Nanobody substitutions against a zinc finger CGNR domain-containing protein

The target is a zinc finger CGNR domain-containing protein from an unclassified Curtobacterium, possibly one domain of it: MLEGTATTRYEANPAPGDLALLQDLVNTVSVGPGADLLGSTDSATTWLASIGTGTGAGVDVDSLERLRRLRTAIRRLLGDGPAEHHQPVDLALRLRLDDDGITVPHDGGDFIEAKVAVALLEGRATGALSRLKLCANPDCQVAFFDQSKNGAGKWHSSARCGNAARVRAHRDRTISRTDTNSSTS
The binder is a nanobody, numbered sequentially from its first residue, and its starting sequence is: QVQLQESGGGLVQAGGSLRLSCAASGSISTSFPMGWYRQAPGKQRELLASISYLGLKEYADSVKDRFTISRDNAKNTVYLQINSLKPEDTAVYYCNSDILDDDGKVGNYWGQGTQVTVSS

Predicted complex (target, then binder):
């Protein structure tokens, strides 16, 4: 349903439902020579339009900074971020109980922040959030949805990132053996 | 096998109401947002309403005051109550959802649609 421009530029497996927003927000940062889609208010406005959540109003500076902080916090949540000192990010979500049930009002505040909060809560409740991961290749770290049967996928692309990891491991073993041999000759 | 099946359409007089249903067949629970769309002949398919697993709702401005979406997760069914119908609401109505299957694969599924015809 939702396929944002940030994720499609990496050809990563798209996340289903509300998780697509989390994935696409995380993928706005470039891991290679591409642009940071949250690099300016103009690029952020274009990105919001691409995911169908723009209201026609542009993204202002305060909203841009908030999006960048959310992006960082979500990347930390998805990655292996063992740092003991984190700056926490509070997500505000207002719920309304009425005859229509439980709703999230859209009459103010940061609509994207509310959608992020909902996606995190729903992803935890359904278990699907555990499949949204950062690529294990440290030179990549693209967010992908793990579509493997056992949920143990490591790379957004086995061909690109799995192969790079094998090549790096082989090179490191070769360099180590070369150093050992040179010391004995 | 996962299928989405709409029902509840039909012929109705202007000002009337219908309740559309969208049910997932098979044993797989729907855990992601479900959306209702419509398509009139020669028009693009338009999103009317969506509802998340937790019950969060969104509506297109064109239908906000006349349509109500609801969800029964125990029955894997989503409903669209369509009130104060106008001839311009005549269209085929579709439901759509992403589904994560038992093999870990994600698919996007549409039902076959249900016709709503509003006569003056």
């Amino acid at each position: 349903m939702l396929e944002g421009t940030a994720t499609t530029r990496y050809e990563a497996n798209p996340a289903p439902g509300d998780l697509a927003l989390l994935q696409d927000l995380v993928n706005t940062v470039s891991v290679g020579p591409g642009a940071d889609l949250l690099g300016s208010t103009d690029s952020a406005t274009t990105w919001l339009a691409s995911i169908g959540t723009g209201t026609g109003a542009g993204v202002d500076v305060d909203s841009l900074e908030r999006l960048r902080r959310l992006r960082t916090a979500i990347r930390r949540l998805l990655g292996d971020g063992p740092a003991e000192h984190h700056q926490p990010v509070d997500l505000a979500l207002r719920l309304r109980l009425d005859d229509d049930g439980i709703t999230v009002p859209h009459d103010g505040g940061d609509f994207i922040e509310a959608k992020v909060a909902v996606a995190l809560l729903e992803g935890r409740a359904t278990g699907a959030l555990s499949r949204l991961k950062l690529c294990a290749n440290p030179d990549c770290q693209v967010a992908f949805f793990d579509q493997s049967k056992n949920g143990a996928g490591k790379w957004h692309s086995s061909a690109r990132c799995g192969n790079a990891a094998r090549v790096r491991a082989h090179r490191d073993r070769t360099i180590s053996r070369t150093d050992t041999n040179s010391s004995t000759s | 096998q996962v299928q989405l099946q709409e029902s509840g359409g039909g012929l109705v007089q202007a000002g009337g109401s219908l309740r559309l249903s969208c049910a997932a067949s098979g044993s797989i629970s729907t855990s992601f947002p479900m959306g209702w769309y419509r398509q009139a002949p020669g028009k693009q398919r338009e999103l009317l309403a969506s509802i998340s697993y937790l019950g969060l709702k969104e509506y297109a401005d064109s239908v906000k005051d006349r349509f109500t979406i609801s969800r029964d997760n125990a029955k894997n069914t989503v409903y669209l109550q369509i009130n104060s119908l106008k001839p311009e609401d005549t269209a085929v109505y579709y439901c759509n959802s992403d589904i994560l299957d038992d093999d870990g694969k994600v698919g996007n599924y549409w039902g076959q649609g249900t016709q709503v015809t509003v006569s003056s």

Every structure and every outcome here is calculated, not measured in a laboratory. The nanobody sits against target helices carrying Asp18, Glu122 and Thr126, and against loops around Pro16, Asp100 and Gln147. In the starting model, binder Phe32 and Pro33 in CDR1 lie against the Pro16 to Asp18 stretch. In CDR2, Ser52 hydrogen-bonds to target Glu122, Leu54 and Leu56 cover greasy helix surface, and Lys57 pairs with target Asp100. In CDR3, binder Asp98 reaches the Met1 and Gly17 backbone, Asp103 pairs with Lys149, and Val106 nestles among Pro16, Phe145 and Gln147. This design is the first incumbent; each round tests substitutions on the incumbent of the moment.

What happens when Y59N swaps an aromatic ring for a small amide at the end of CDR2?

Predicted affinity increases, and Y59N joins the incumbent. The contacts don't clearly say why: both Tyr59 and Asn59 only graze target Asp100. Nearby, Thr30 now meets Thr126 and Tyr53 meets Ala125, while Lys57 trades its salt bridge with Asp100 for a backbone-to-backbone hydrogen bond with Ile102.

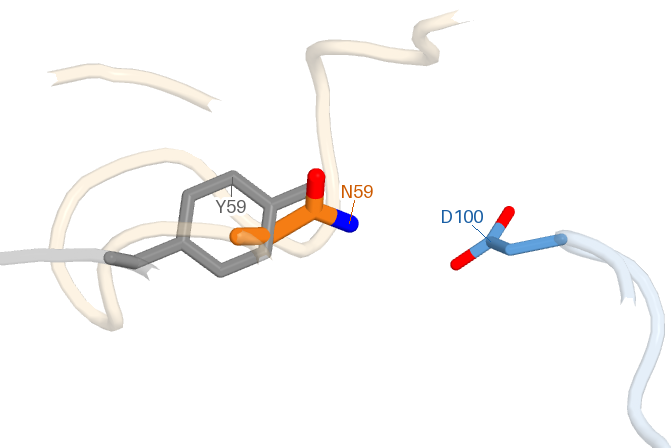
Close-up of Y59N near target Asp100, with the old side chain gray, the new one orange and the target blue. These views use one predicted model apiece and draw its polar contacts as dashes; only those that persist from model to model count as bonds in the text.

What do L54Y in CDR2 and D98K in CDR3 do together?

Predicted affinity decreases sharply, so the incumbent stays. Leu54 had covered Leu121, Glu122 and Ala125, with a backbone hydrogen bond to Glu122; binder Asp98 had touched Pro16 and hydrogen-bonded to the Gly17 backbone. The model finds no dependable pose for the variant, so there are no new contacts to read. Reversing the charge at 98 may contribute, but the pair can't be separated.

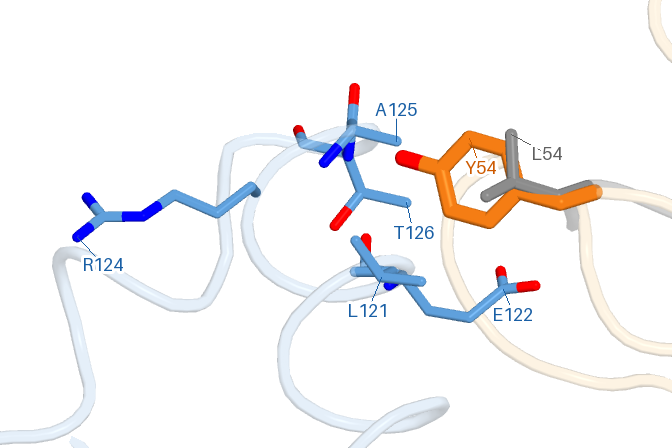
Close-up of L54Y, laid onto the earlier design's pose, near target Leu121, Glu122, Arg124, Ala125 and Thr126.

How does the design take S52D in CDR2 combined with N108R late in CDR3?

Badly: a large drop in predicted affinity, and the incumbent is kept. Ser52 had hydrogen-bonded to Glu122 and rested against it, whereas Asn108 had no steady contact with the target. No trustworthy pose emerges for the variant. An acid at 52 would probably be repelled by the acidic Glu122, though N108R could also matter.

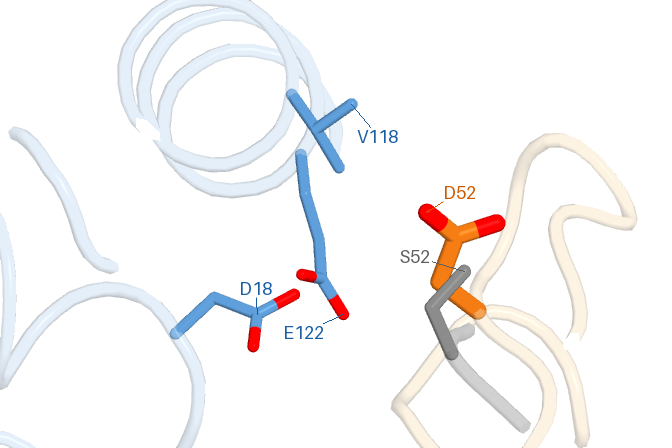
Close-up of S52D near target Asp18, Val118 and Glu122.

Is the interface equally happy with L54F and D98N, two closer relatives of the original side chains?

No, predicted affinity again falls a long way, and the incumbent remains. Phe54 still covers Leu121 and Glu122 but loses Ala125 and the backbone hydrogen bond to Glu122. Asn98 keeps its predecessor's contacts with Pro16 and the Gly17 backbone. Perhaps the larger ring suits position 54 less well, but the lost negative charge at 98 is another candidate.

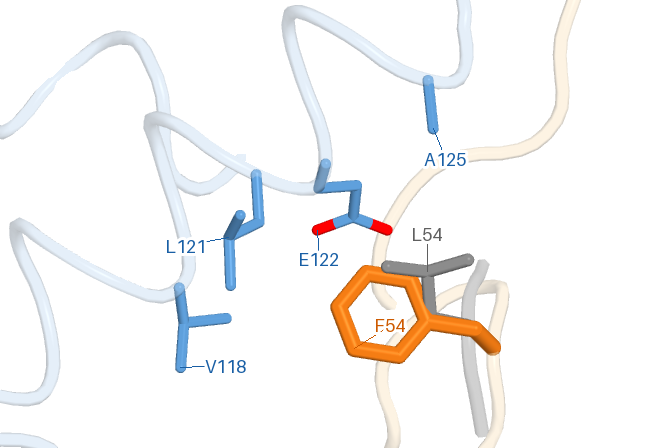
Close-up of L54F near target Val118, Leu121, Glu122 and Ala125.

What if position 98 changes alone, through D98H?

The computed result is a steep decrease in affinity, and the incumbent holds. Here the loss belongs to one substitution. Asp98's touch on Pro16 and its hydrogen bond to the Gly17 backbone have no reliable replacement, because the model settles on no pose. Histidine is bulkier and lacks aspartate's negative charge, which likely makes it a poor stand-in.

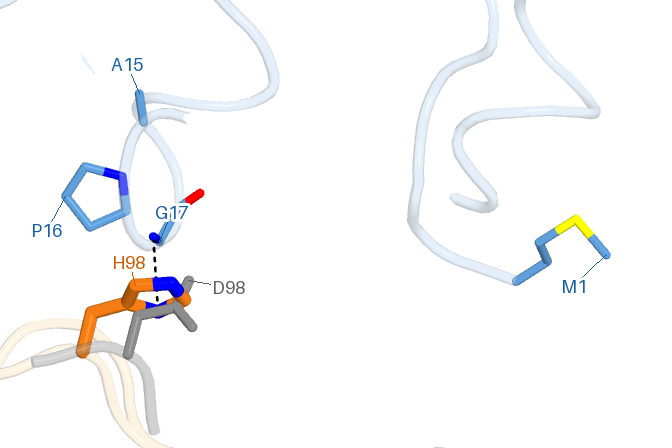
Close-up of D98H near target Met1, Ala15, Pro16 and Gly17.

And S52E, an acid with a longer side chain, introduced at position 52 alone?

Predicted affinity decreases, though less drastically than in the round before; the incumbent stays. Ser52's hydrogen bond to Glu122 gives way to a negative charge close to both Asp18 and Glu122, so repulsion is the likely cause. Val106 also loses its backbone hydrogen bond to Gln147, while Leu100 gains contact with Phe145.

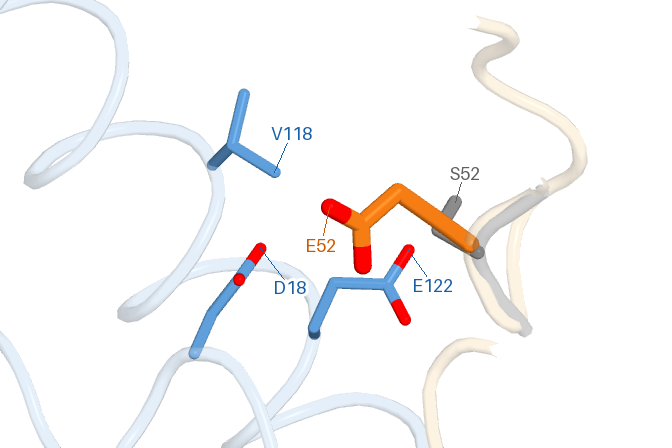
Close-up of S52E near target Asp18, Val118 and Glu122.

Next come G55L and K57Y, both in CDR2. Which way does the pair move the design?

Upward: predicted affinity increases, and both substitutions enter the incumbent. Leu55, like Gly55, merely brushes Ile102. Lys57 had hydrogen-bonded to the Asp100 backbone; Tyr57 instead hydrogen-bonds to target Asp98 and spreads over Asp98, Asp100, Gly101, Ile102 and Thr103. It keeps the backbone pairing with Ile102 and adds a backbone hydrogen bond to Thr103. The broad aromatic contact probably helps, although neither substitution is tested alone. The gain comes despite Glu58 losing a salt bridge with Lys115.

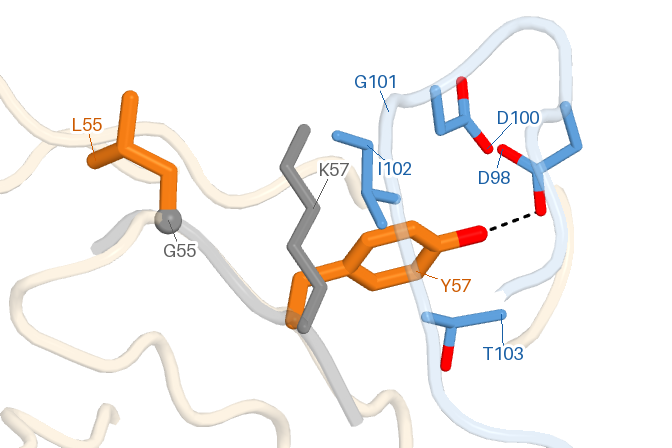
Close-up of K57Y and G55L near target Asp98, Asp100, Gly101, Ile102 and Thr103.

What follows from S52Y and E58R, which put a big ring and a positive charge into CDR2?

A severe decrease in predicted affinity, leaving the incumbent in place. The whole pose shifts. Tyr52 swaps Ser52's hydrogen bond to Glu122 for contact with Asp18, Phe111 and Lys115; Arg58, replacing a glutamate that only grazed His106, hydrogen-bonds to the Thr53 backbone and lies on Phe111. Meanwhile Tyr53 loses its backbone hydrogen bond to Glu122. Tyrosine's bulk may force the shift, but the roles of the two can't be split.

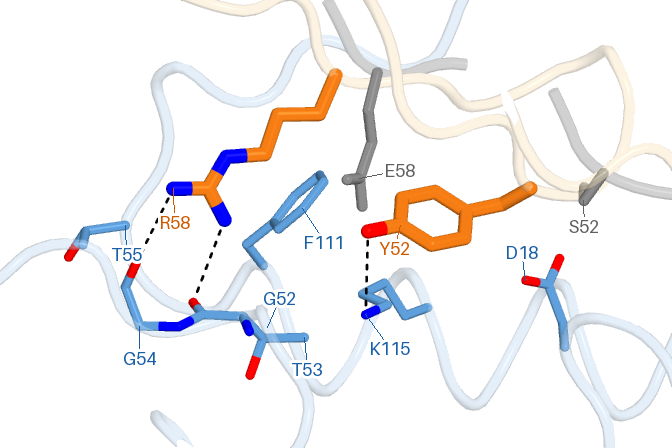
Close-up of E58R and S52Y, with the old binder laid onto the new pose, near target Asp18, Gly52, Thr53, Gly54, Thr55, Phe111 and Lys115.

Can G104N, giving a CDR3 glycine a polar side chain, strengthen the binder?

It doesn't: predicted affinity decreases, and the incumbent is retained. This is instructive, because Asn104 gains a hydrogen bond to Arg131 and contact with Arg131 and Gln147, where Gly104 had only light touches. Yet Leu54 loses Ala125, Leu100 loses Arg131, and Val106 loses its backbone hydrogen bond to Gln147. The added bulk possibly disturbs these neighbors.

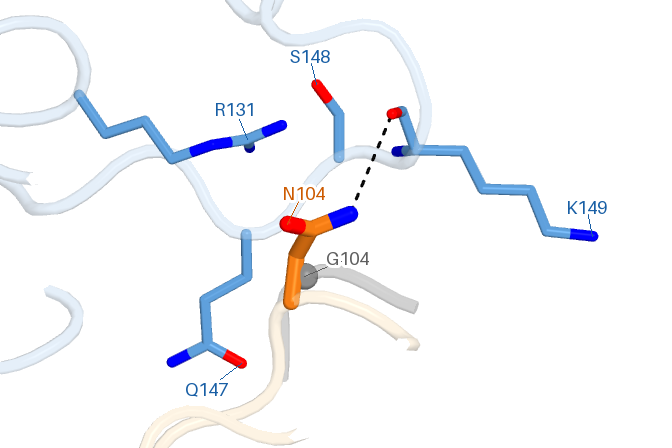
Close-up of G104N near target Arg131, Gln147, Ser148 and Lys149.

What do Y57F, which removes a hydroxyl, and V106Q, which makes a greasy position polar, do as a pair?

They bring a large decrease in predicted affinity, so the incumbent survives. Phe57 still covers Asp100 through Thr103 but loses the hydrogen bond to target Asp98 and the backbone one to Thr103. Gln106 touches Ala15, Pro16 and Phe145, yet gives up Gln147, including Val106's backbone hydrogen bond. Ser52 and Tyr53 lose their hydrogen bonds to Glu122 as well. Phenylalanine's missing hydroxyl plausibly costs something, but the blame is shared.

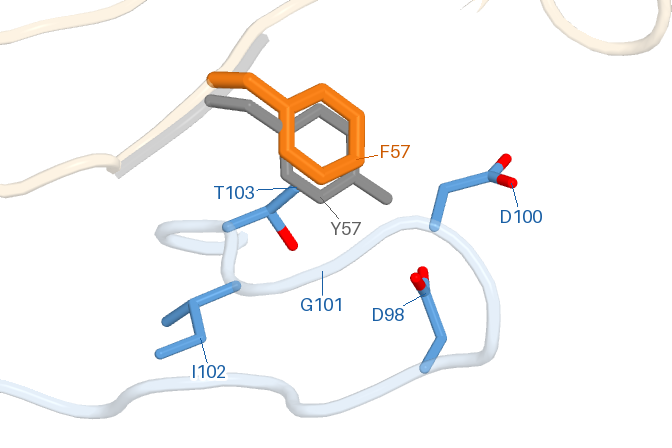
Close-up of Y57F near target Asp98, Asp100, Gly101, Ile102 and Thr103.

Does D102Q, which removes a negative charge from CDR3, matter?

Hardly: predicted affinity is essentially unchanged, and the incumbent stays as it is. Asp102 only skims Lys149, and Gln102 has no steady contact at all. With so little touching before or after, a flat result is unsurprising.

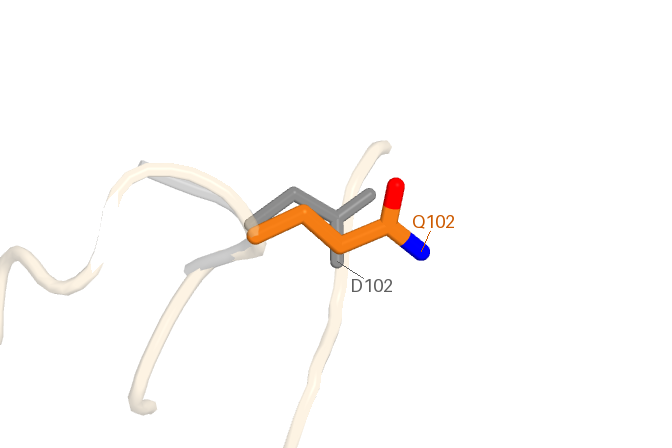
Close-up of D102Q, where no target residue is close enough to be drawn.

How about D103E, which lengthens an acid but keeps its charge?

Again there is no real change in predicted affinity, and the incumbent is not replaced. Asp103 and Glu103 both form a salt bridge with Lys149, and the longer side chain also rests against it. Conserving the charge probably explains the tolerance.

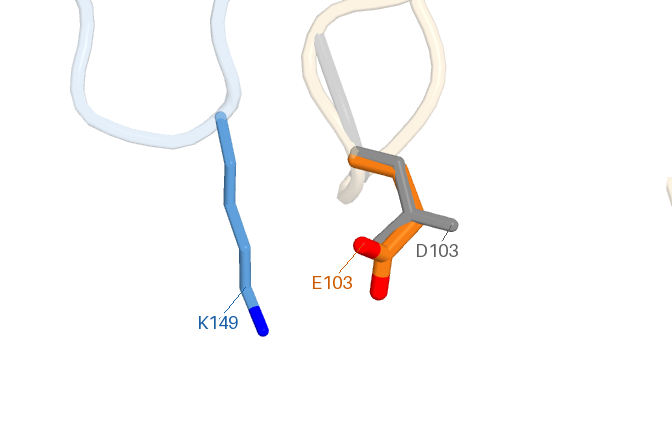
Close-up of D103E near target Lys149.

What is the effect of L55P in CDR2 with G104F in CDR3?

Predicted affinity drops heavily, and the incumbent stands. Pro55 brushes Ile102 just as Leu55 did. Phe104 lies on Arg131, but Leu54 loses Ala125, Leu100 loses Arg131, and Val106 loses its backbone hydrogen bond to Gln147. A large ring may crowd CDR3, though L55P could share responsibility.

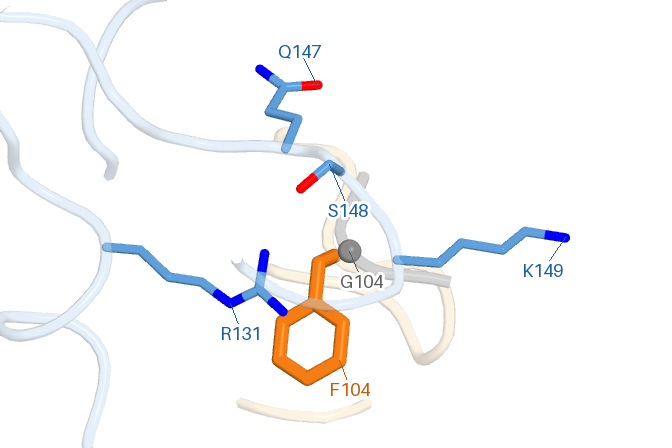
Close-up of G104F near target Arg131, Gln147, Ser148 and Lys149.

What becomes of CDR2 under S52M and L56G, one side chain made greasy and the other removed?

Predicted affinity plunges, and the incumbent is unchanged. Ser52 had hydrogen-bonded to Glu122, and Leu56 had covered Ile102 and Val118. The variant yields no convincing pose. Methionine can't replace serine's hydroxyl and glycine offers no greasy surface, so either loss might be to blame.

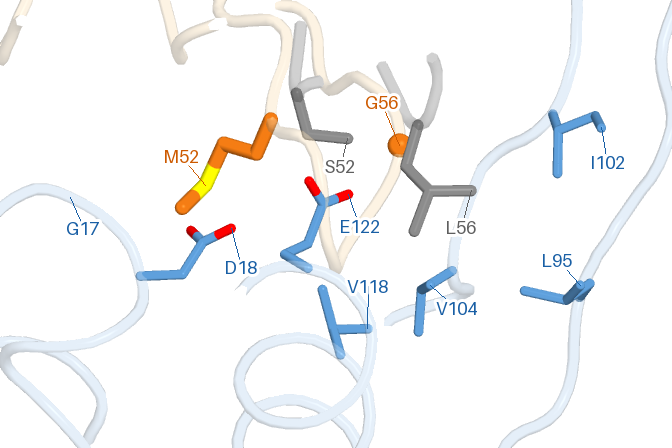
Close-up of L56G and S52M, laid onto the earlier design's pose, near target Gly17, Asp18, Leu95, Ile102, Val104, Val118 and Glu122.

Finally for position 57, what does Y57D do by itself?

It sharply lowers predicted affinity, and the incumbent remains. Asp57 retains only the backbone pairing with Ile102; the hydrogen bond to target Asp98, the broad ring contact and the backbone hydrogen bond to Thr103 all vanish. Glu58 regains a salt bridge with Lys115, which evidently doesn't compensate. An acid facing acidic Asp98 and Asp100 is probably unfavorable.

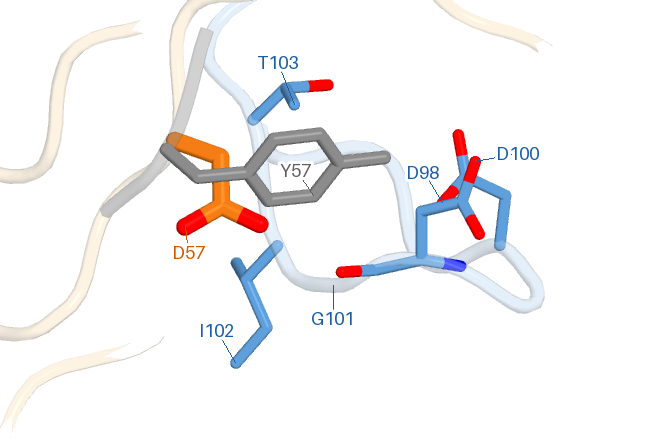
Close-up of Y57D near target Asp98, Asp100, Gly101, Ile102 and Thr103.

The best design is therefore the start plus Y59N, G55L and K57Y, with a predicted affinity far above the starting one: QVQLQESGGGLVQAGGSLRLSCAASGSISTSFPMGWYRQAPGKQRELLASISYLLLYENADSVKDRFTISRDNAKNTVYLQINSLKPEDTAVYYCNSDILDDDGKVGNYWGQGTQVTVSS

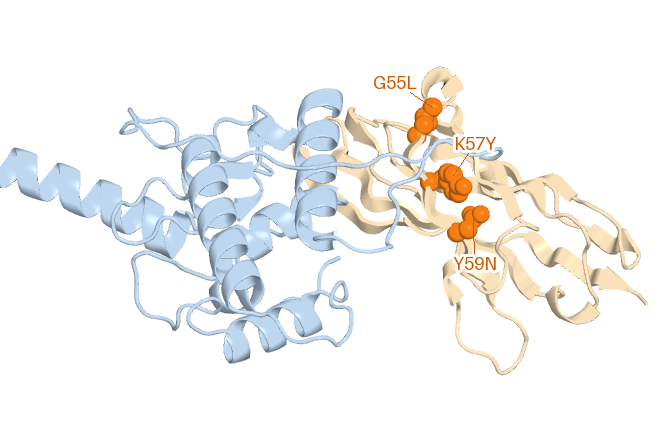
The whole final complex, with the target pale blue, the binder pale orange and the side chains that differ from the start as orange spheres.

What does this target want from a binder? The predictions favor a small, uncharged, hydrogen-bonding serine at 52, facing Glu122; glutamate there is unfavorable on its own, and aspartate, tyrosine and methionine fail in company. They favor tyrosine at 57, over the Asp98 to Thr103 loop: aspartate fails alone, while phenylalanine's failure is shared with V106Q. Binder Asp98, beside Pro16 and Gly17, looks worth keeping, since histidine alone is costly. Glycine suits 104, where even a side chain that gains contacts costs affinity.

Leucine at 54 and 56 and valine at 106 supply greasy contact and appear best left alone, but they are only tested in pairs. Position 103 wants an acid for Lys149, of either length, and 102 is permissive. Asparagine at 59 helps for reasons the contacts don't show. Above all, avoid adding acids opposite Asp18, Asp98, Asp100 and Glu122, and don't judge a substitution by its new contacts alone: check what its neighbors lose.